An arginine juts from a loop of the bacterial molybdopterin synthase catalytic subunit, beside a long strand near the end of the chain. That loop and strand form the site for a 93-residue minibinder.

Target sequence: MIEITKKPISVDKVIGSVKSDGSGCVVTYIGLIRNNSQGRPVLTVEYEDSEGNAKNTLQDIADEAGRRWQIENIALSHRIGILKVGEINLIVAVASAHRKEGFAACQYAIDRFKQSLPTRKTESYQEIILLKDSKV

Starting binder: MKVKEGEDWYLFVLDFEGAKSKEAVLEELRREMKEVEKISAPFLSKKSIEKIKRILEKRVREGGVIEITILIERLKNGDVEVTLIIVREYKNQ

Backbone model:
């Protein structure tokens, strides 16, 4: 399953999409919006598929992971739009007979996602300043 | 720059989308802060504007800034609360 969605990602749906009778494990990465980026409190994060290529980029990552490791299935689901702290932006799930291939393929997919960055990401930060030296 | 105002508040939205460098953003920020100072003068002193400007310049020098919102609110006790909302574009490595 390769998914670009504006809706909250269902963890159970993504994991269920990769399970097979040949699988001994499912390795899962759940990417969250943190309350901090580069030392600053994050208010919101926005992802845009500005070039319309995000799904194809995820598909390419999945295809390469399947070529490099003997895995049963892989899924990548990426949420786009405006996300708040604690919301899921990415799920990677890899089903494999044994855990070693699952971890390796999962790590590869995460690294390729972050390197390729298939969507435009913007972050907003809030700072509040109280001034007692007001003019009037 | 977009400007809105009410009885006890000002809202400024500074847009840097498409700027060619952080130096270009800094130059634009400085120009726009002169207008912010002029318009917000009923609420804020030059000293207070300079403090806000220094904070914003530091954020711009850190890179990736594409939009700044400045909300200036006068509280009932005479204090002024300034909210800065800074939007940054995350760049691929």
């Amino acid at each position: 399953m390769i998914e670009i969605t504006k809706k909250p990602i269902s963890v159970d749906k993504v994991i269920g999409s990769v399970k097979s009778d040949g699988s001994g494990c499912v390795v899962t990465y759940i990417g969250l919006i943190r309350n901090n980026s580069q030392g600053r409190p994050v208010l919101t994060v926005e992802y845009e598929d500005s070039e319309g290529n995000a799904k194809n980029t995820l598909q390419d990552i999945a295809d390469e992971a399947g070529r490099r490791w003997q895995i049963e299935n892989i899924a990548l689901s990426h949420r786009i739009g405006i996300l708040k702290v604690g919301e899921i932006n990415l799920i990677v799930a890899v089903a494999s007979a044994h855990r070693k291939e699952g971890f390796a393929a999962c790590q590869y997919a995460i690294d390729r996602f972050k390197q390729s960055l298939p969507t435009r990401k913007t972050e907003s930060y809030q700072e509040i300043i109280l001034l007692k030296d007001s003019k009037v | 720059m977009k400007v809105k105002e009410g009885e006890d508040w000002y809202l400024f939205v500074l847009d840097f989308e498409g700027a060619k460098s952080k130096e270009a953003v800094l130059e634009e920020l400085r120009r726009e802060m002169k207008e912010v100072e002029k318009i917000s003068a009923p609420f804020l002193s030059k000293k207070s504007i300079e403090k806000i400007k220094r904070i914003l310049e530091k954020r711009v020098r850190e890179g990736g800034v594409i939009e700044i919102t400045i909300l200036i609110e006068r509280l009932k006790n005479g204090d002024v609360e300034v909210t800065l909302i800074i939007v940054r574009e995350y760049k691929n490595q």

Structures and binding effects here all come from computational prediction, with no laboratory testing behind them.

At the start, the binder's fourth strand pairs backbone to backbone with target K121 through L131, while E62 on its second helix forms a salt bridge with that arginine, target R40. Each trial makes swaps in the parent sequence, meaning the best binder so far, and is judged against it.

## Trial 1

Q: What does the loop swap N77S do?

A: Predicted binding is essentially unchanged, so the parent sequence stays. Neither asparagine nor serine keeps a lasting contact with the target, which probably explains the indifference.

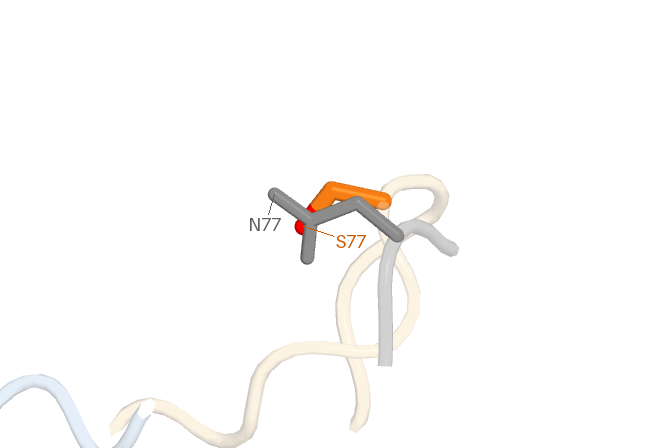
N77S is shown with the old side chain gray and the new orange; target residues, otherwise blue, are too distant to appear. Here and below, any dashes link polar atoms that lie close in one sampled model; a bond that most other predictions lack is treated as absent in the text.

## Trial 2

Q: How does I85E, on the fourth strand, fare?

A: Predicted binding is stronger, and I85E is carried forward. Isoleucine only grazes target S124 and Y125, whereas glutamate rests against target Q126, a polar neighbor that may suit it. Elsewhere, binder S45 gains a hydrogen bond to target D133, and binder D79 a salt bridge to target K132.

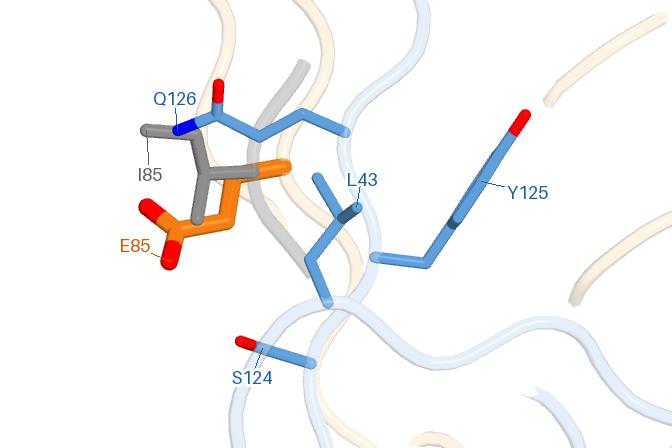
I85E is shown with target S124, Y125 and Q126.

## Trial 3

Q: What follows from S48H+Y90E, in the second helix and the tail loop?

A: The variant is predicted to bind worse and is dropped. Histidine trades serine's hydrogen bond to target D133 for packing against target L131 and S134. Glutamate gains a salt bridge to target K121, but loses tyrosine's contact with target Q38 and L117 and sits near the like-charged target E123. Either swap could be responsible.

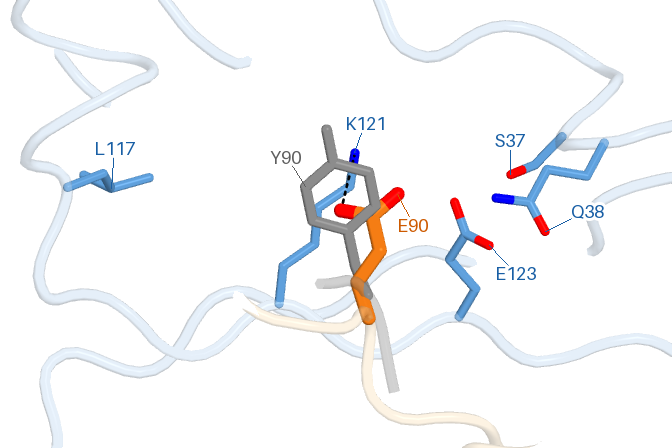
Y90E is shown with target Q38, L117, K121 and E123.

## Trial 4

Q: What happens with R88A+K91S, near the end of the fourth strand?

A: Predicted binding is much weaker, and neither swap is kept. In the parent sequence, R88 lies against target R40 and pairs with the backbone of target E123, while K91 merely brushes target Q38. The variant cannot be placed reliably, so blaming the loss of bulk at 88 is only an inference.

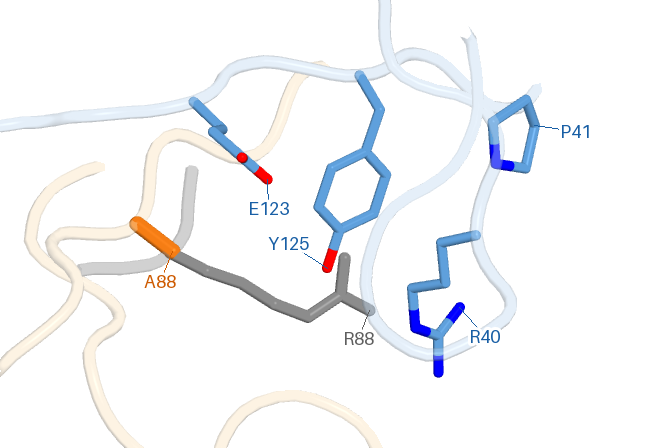
R88A is shown with target R40, E123 and Y125.

## Trial 5

Q: How does R88K+Y90E compare, in the same region?

A: It is predicted to bind worse, so the parent sequence stands. Lysine leans on target Y125 instead of target R40, yet keeps a positive charge near that arginine. Binder E90 again sits between attraction to target K121 and repulsion from target E123. The salt bridge from binder D79 to target K132 also disappears.

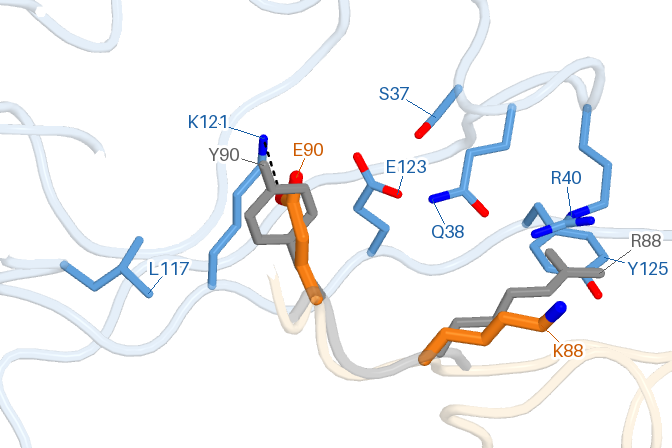
R88K+Y90E is shown with target R40, K121, E123 and Y125.

## Trial 6

Q: What does S48G+Y90F do?

A: Predicted binding is weaker, and the pair is discarded. Glycine cannot supply serine's side-chain hydrogen bond to target D133 and may loosen the helix. Phenylalanine stays against target K121 but exchanges target Q38 and L117 for E123. The two effects cannot be separated.

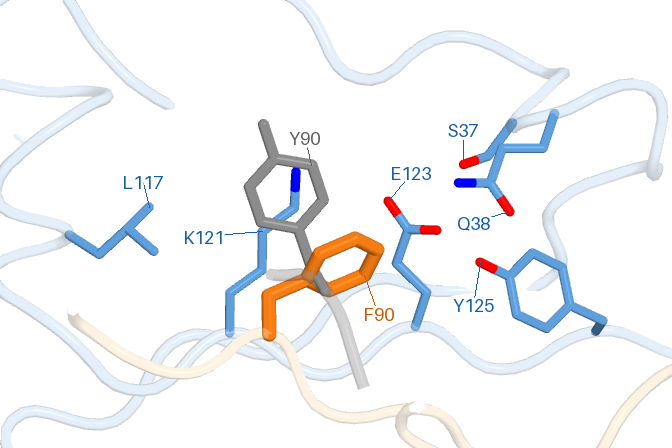
Y90F is shown with target Q38, L117, K121 and E123.

## Trial 7

Q: What if I55Y+R88F puts aromatic rings on the second helix and fourth strand?

A: Predicted binding is about level, and the parent sequence is retained. Binder F88 contacts target R40 and E123 without arginine's charge repulsion. Binder Y55 moves from target I129 to E127, and binder R59 loses its salt bridge to that glutamate. Gains and losses may cancel.

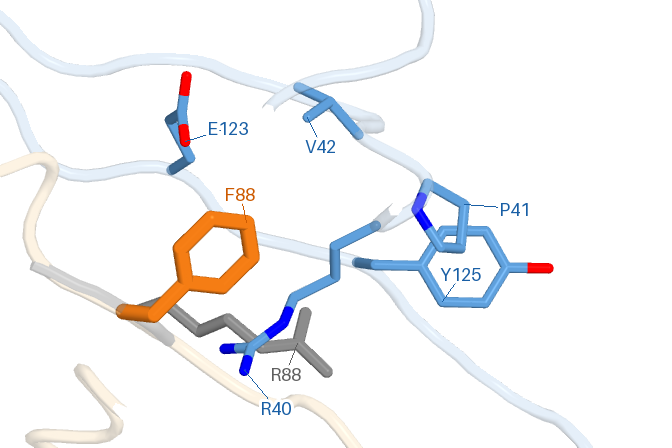
R88F is shown with target R40, V42, E123 and Y125.

## Trial 8

Q: How does R88W+Y90F fare?

A: This design is predicted to bind better and becomes the parent sequence. Tryptophan spreads across target R40, V42, E123, S124 and Y125, adding a hydrogen bond to E123. Its broad, neutral ring plausibly suits the meeting of loop and strand, where arginine faced a like charge. Binder F90 now touches target Q38 and R40, releasing K121. The contacts point to tryptophan, though no trial isolates it.

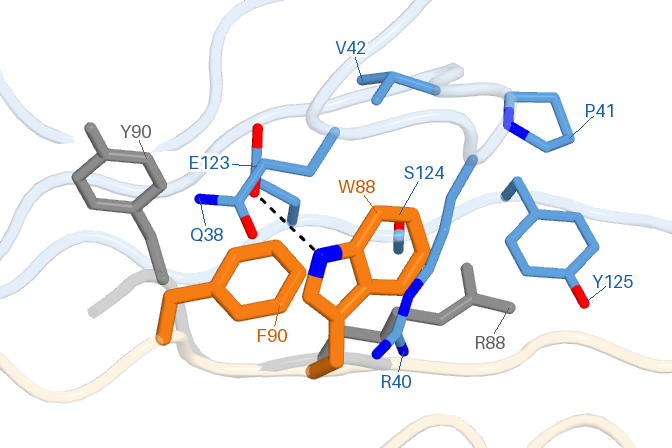
R88W+Y90F is shown with target Q38, R40, V42, E123 and Y125.

## Trial 9

Q: What comes of L44R+E89Y, in a loop and the fourth strand?

A: Predicted binding is far weaker, and both are dropped. Before the swaps, binder L44 skims target L131 and K135, while binder E89 forms a salt bridge with target R120. Tyrosine lacks the charge for that bridge, but with no dependable model of the complex, the cause remains uncertain.

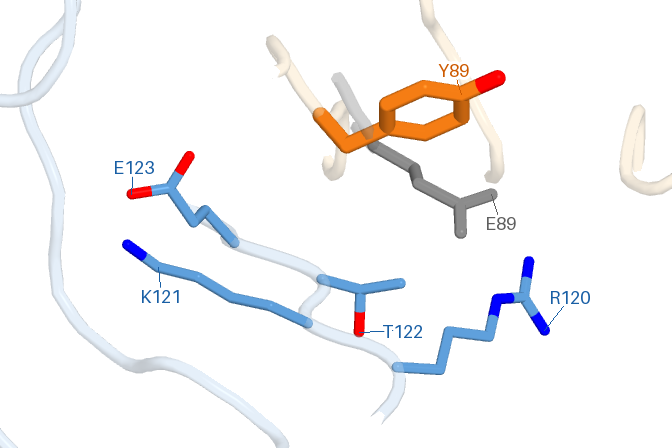
E89Y, overlaid on the earlier design's pose, is shown with target R120 and T122.

## Trial 10

Q: What does T83F do midway along the fourth strand?

A: The variant is predicted to bind much worse, so threonine stays. Threonine rests against target Q126, whereas phenylalanine hardly reaches target I129. The binder shifts, losing the salt bridge from its E17 to target R120 and the backbone hydrogen bond between its E62 and target R40. The ring seems too bulky for the original arrangement.

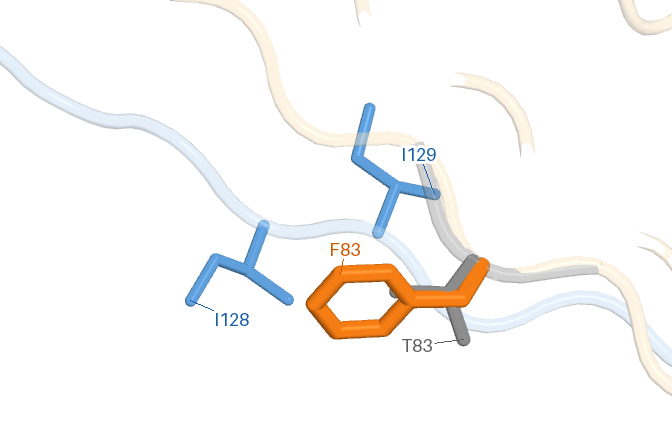
T83F is shown with target I128 and I129, the old binder overlaid on the new pose.

## Trial 11

Q: How does I55V+E89R compare?

A: Predicted binding is much weaker, leaving the parent sequence in place. The shorter valine nearly loses touch with target I129. Arginine at 89 hydrogen-bonds to target S124 but forfeits the salt bridge to target R120, and binder E17 loses its bridge there too. Charge reversal and thinner hydrophobic packing may both contribute.

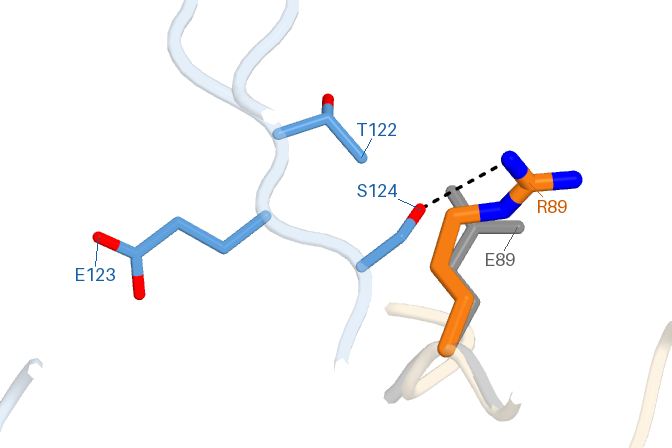
E89R is shown with target T122, E123 and S124, the old binder overlaid on the new pose.

## Trial 12

Q: What happens with W88R+F90E?

A: This pair is predicted to bind far worse and is set aside. Arginine hydrogen-bonds to target Y125, but covers less surface than tryptophan and returns positive charge beside target R40. Glutamate bridges to target K121 while approaching target E123. Each swap thus meets a like charge, a plausible cost.

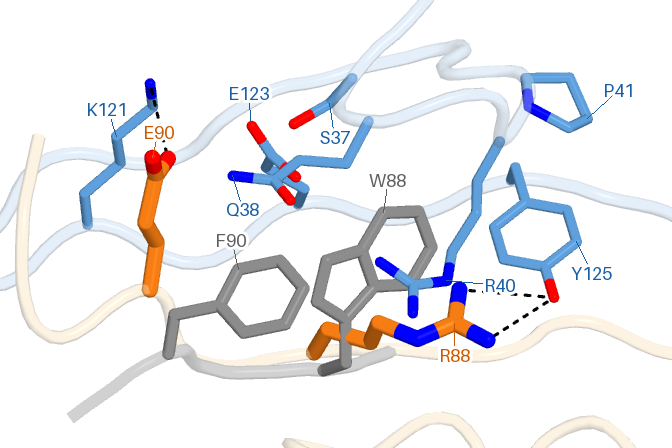
W88R+F90E is shown with target R40, K121, E123 and Y125.

## Trial 13

Q: What if R59I+E89M removes charges from the second helix and fourth strand?

A: Predicted binding is weaker, and neither swap is kept. Binder R59 touches and hydrogen-bonds to target Y125, while isoleucine finds no stable partner. Methionine preserves packing against target R120 and T122 without the salt bridge, suggesting that shape alone may not replace the polar contacts.

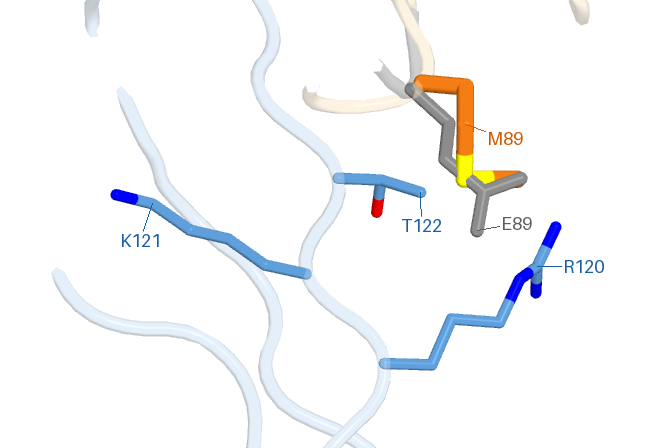
E89M is shown with target R120, K121 and T122.

## Trial 14

Q: What does E62I do on the second helix?

A: Predicted binding is far weaker, so glutamate remains. Isoleucine still touches target R40, but the salt bridge and backbone hydrogen bond are gone. New packing by binder R59 and W88 against target P41 does not compensate. This lone swap suggests that target R40 needs an acidic partner.

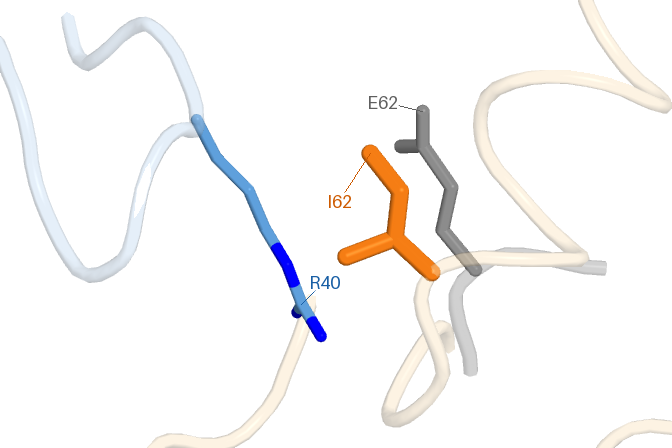
E62I is shown with target R40.

## Trial 15

Q: How does I86W, on the fourth strand, fare?

A: It is predicted to bind worse and is not adopted. Tryptophan keeps isoleucine's contacts with target Y125 and extends to target Q126 and E127, so its own contacts do not explain the result. Binder W88 loses touch with target V42, perhaps through crowding.

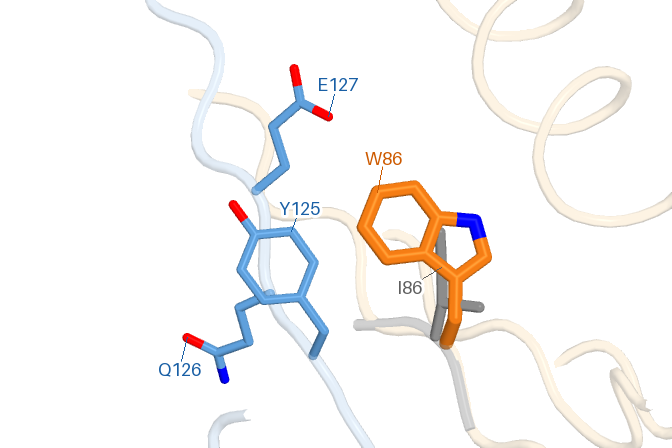
I86W is shown with target Y125, Q126 and E127.

## Trial 16

Q: What follows from R59H+E85H, on the second helix and fourth strand?

A: Predicted binding is stronger, and both swaps are kept. Binder H59 leaves target Y125 for a backbone hydrogen bond with target R40 and a hydrogen bond to target E127, so a compact polar ring may fit between loop and strand. Binder H85 lies against target S124 instead of Q126. Binder F90 also regains backbone pairing with target K121. Neither histidine can be credited alone.

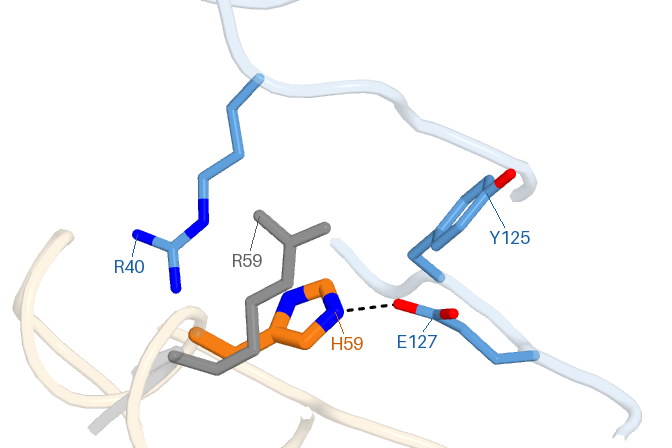
R59H is shown with target R40, Y125 and E127.

## The resulting design

The best design carries R59H+I85H+R88W+Y90F and is predicted to bind far better than the starting binder, with a confidently modelled interface.

Final sequence: MKVKEGEDWYLFVLDFEGAKSKEAVLEELRREMKEVEKISAPFLSKKSIEKIKRILEKHVREGGVIEITILIERLKNGDVEVTLHIVWEFKNQ

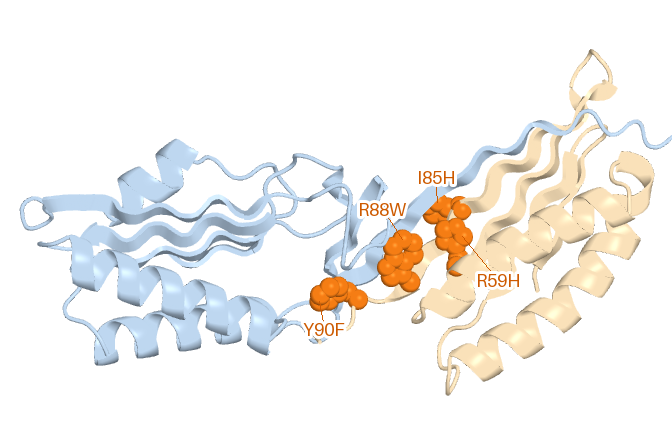
The final complex is shown with the target pale blue, the binder pale orange and side chains that differ from the start as orange spheres.

## What this target wants

The predictions favor a binder strand paired with target K121 through L131, supported by hydrophobic binder I55 and L84 against target I129. Around target R40, they favor an acid at binder position 62 and a broad, neutral aromatic at 88. Paired swaps also point, less decisively, to an acid at 89 for target R120, an aromatic at 90, serine at 48 and histidine at 59. Polar side chains suit binder position 85.

The predictions disfavor bulky rings at binder positions 83 and 86 and a hydrophobic replacement at 62. Removing the acid at 89 or adding one at 90 accompanies weaker predicted binding every time, though always alongside another swap.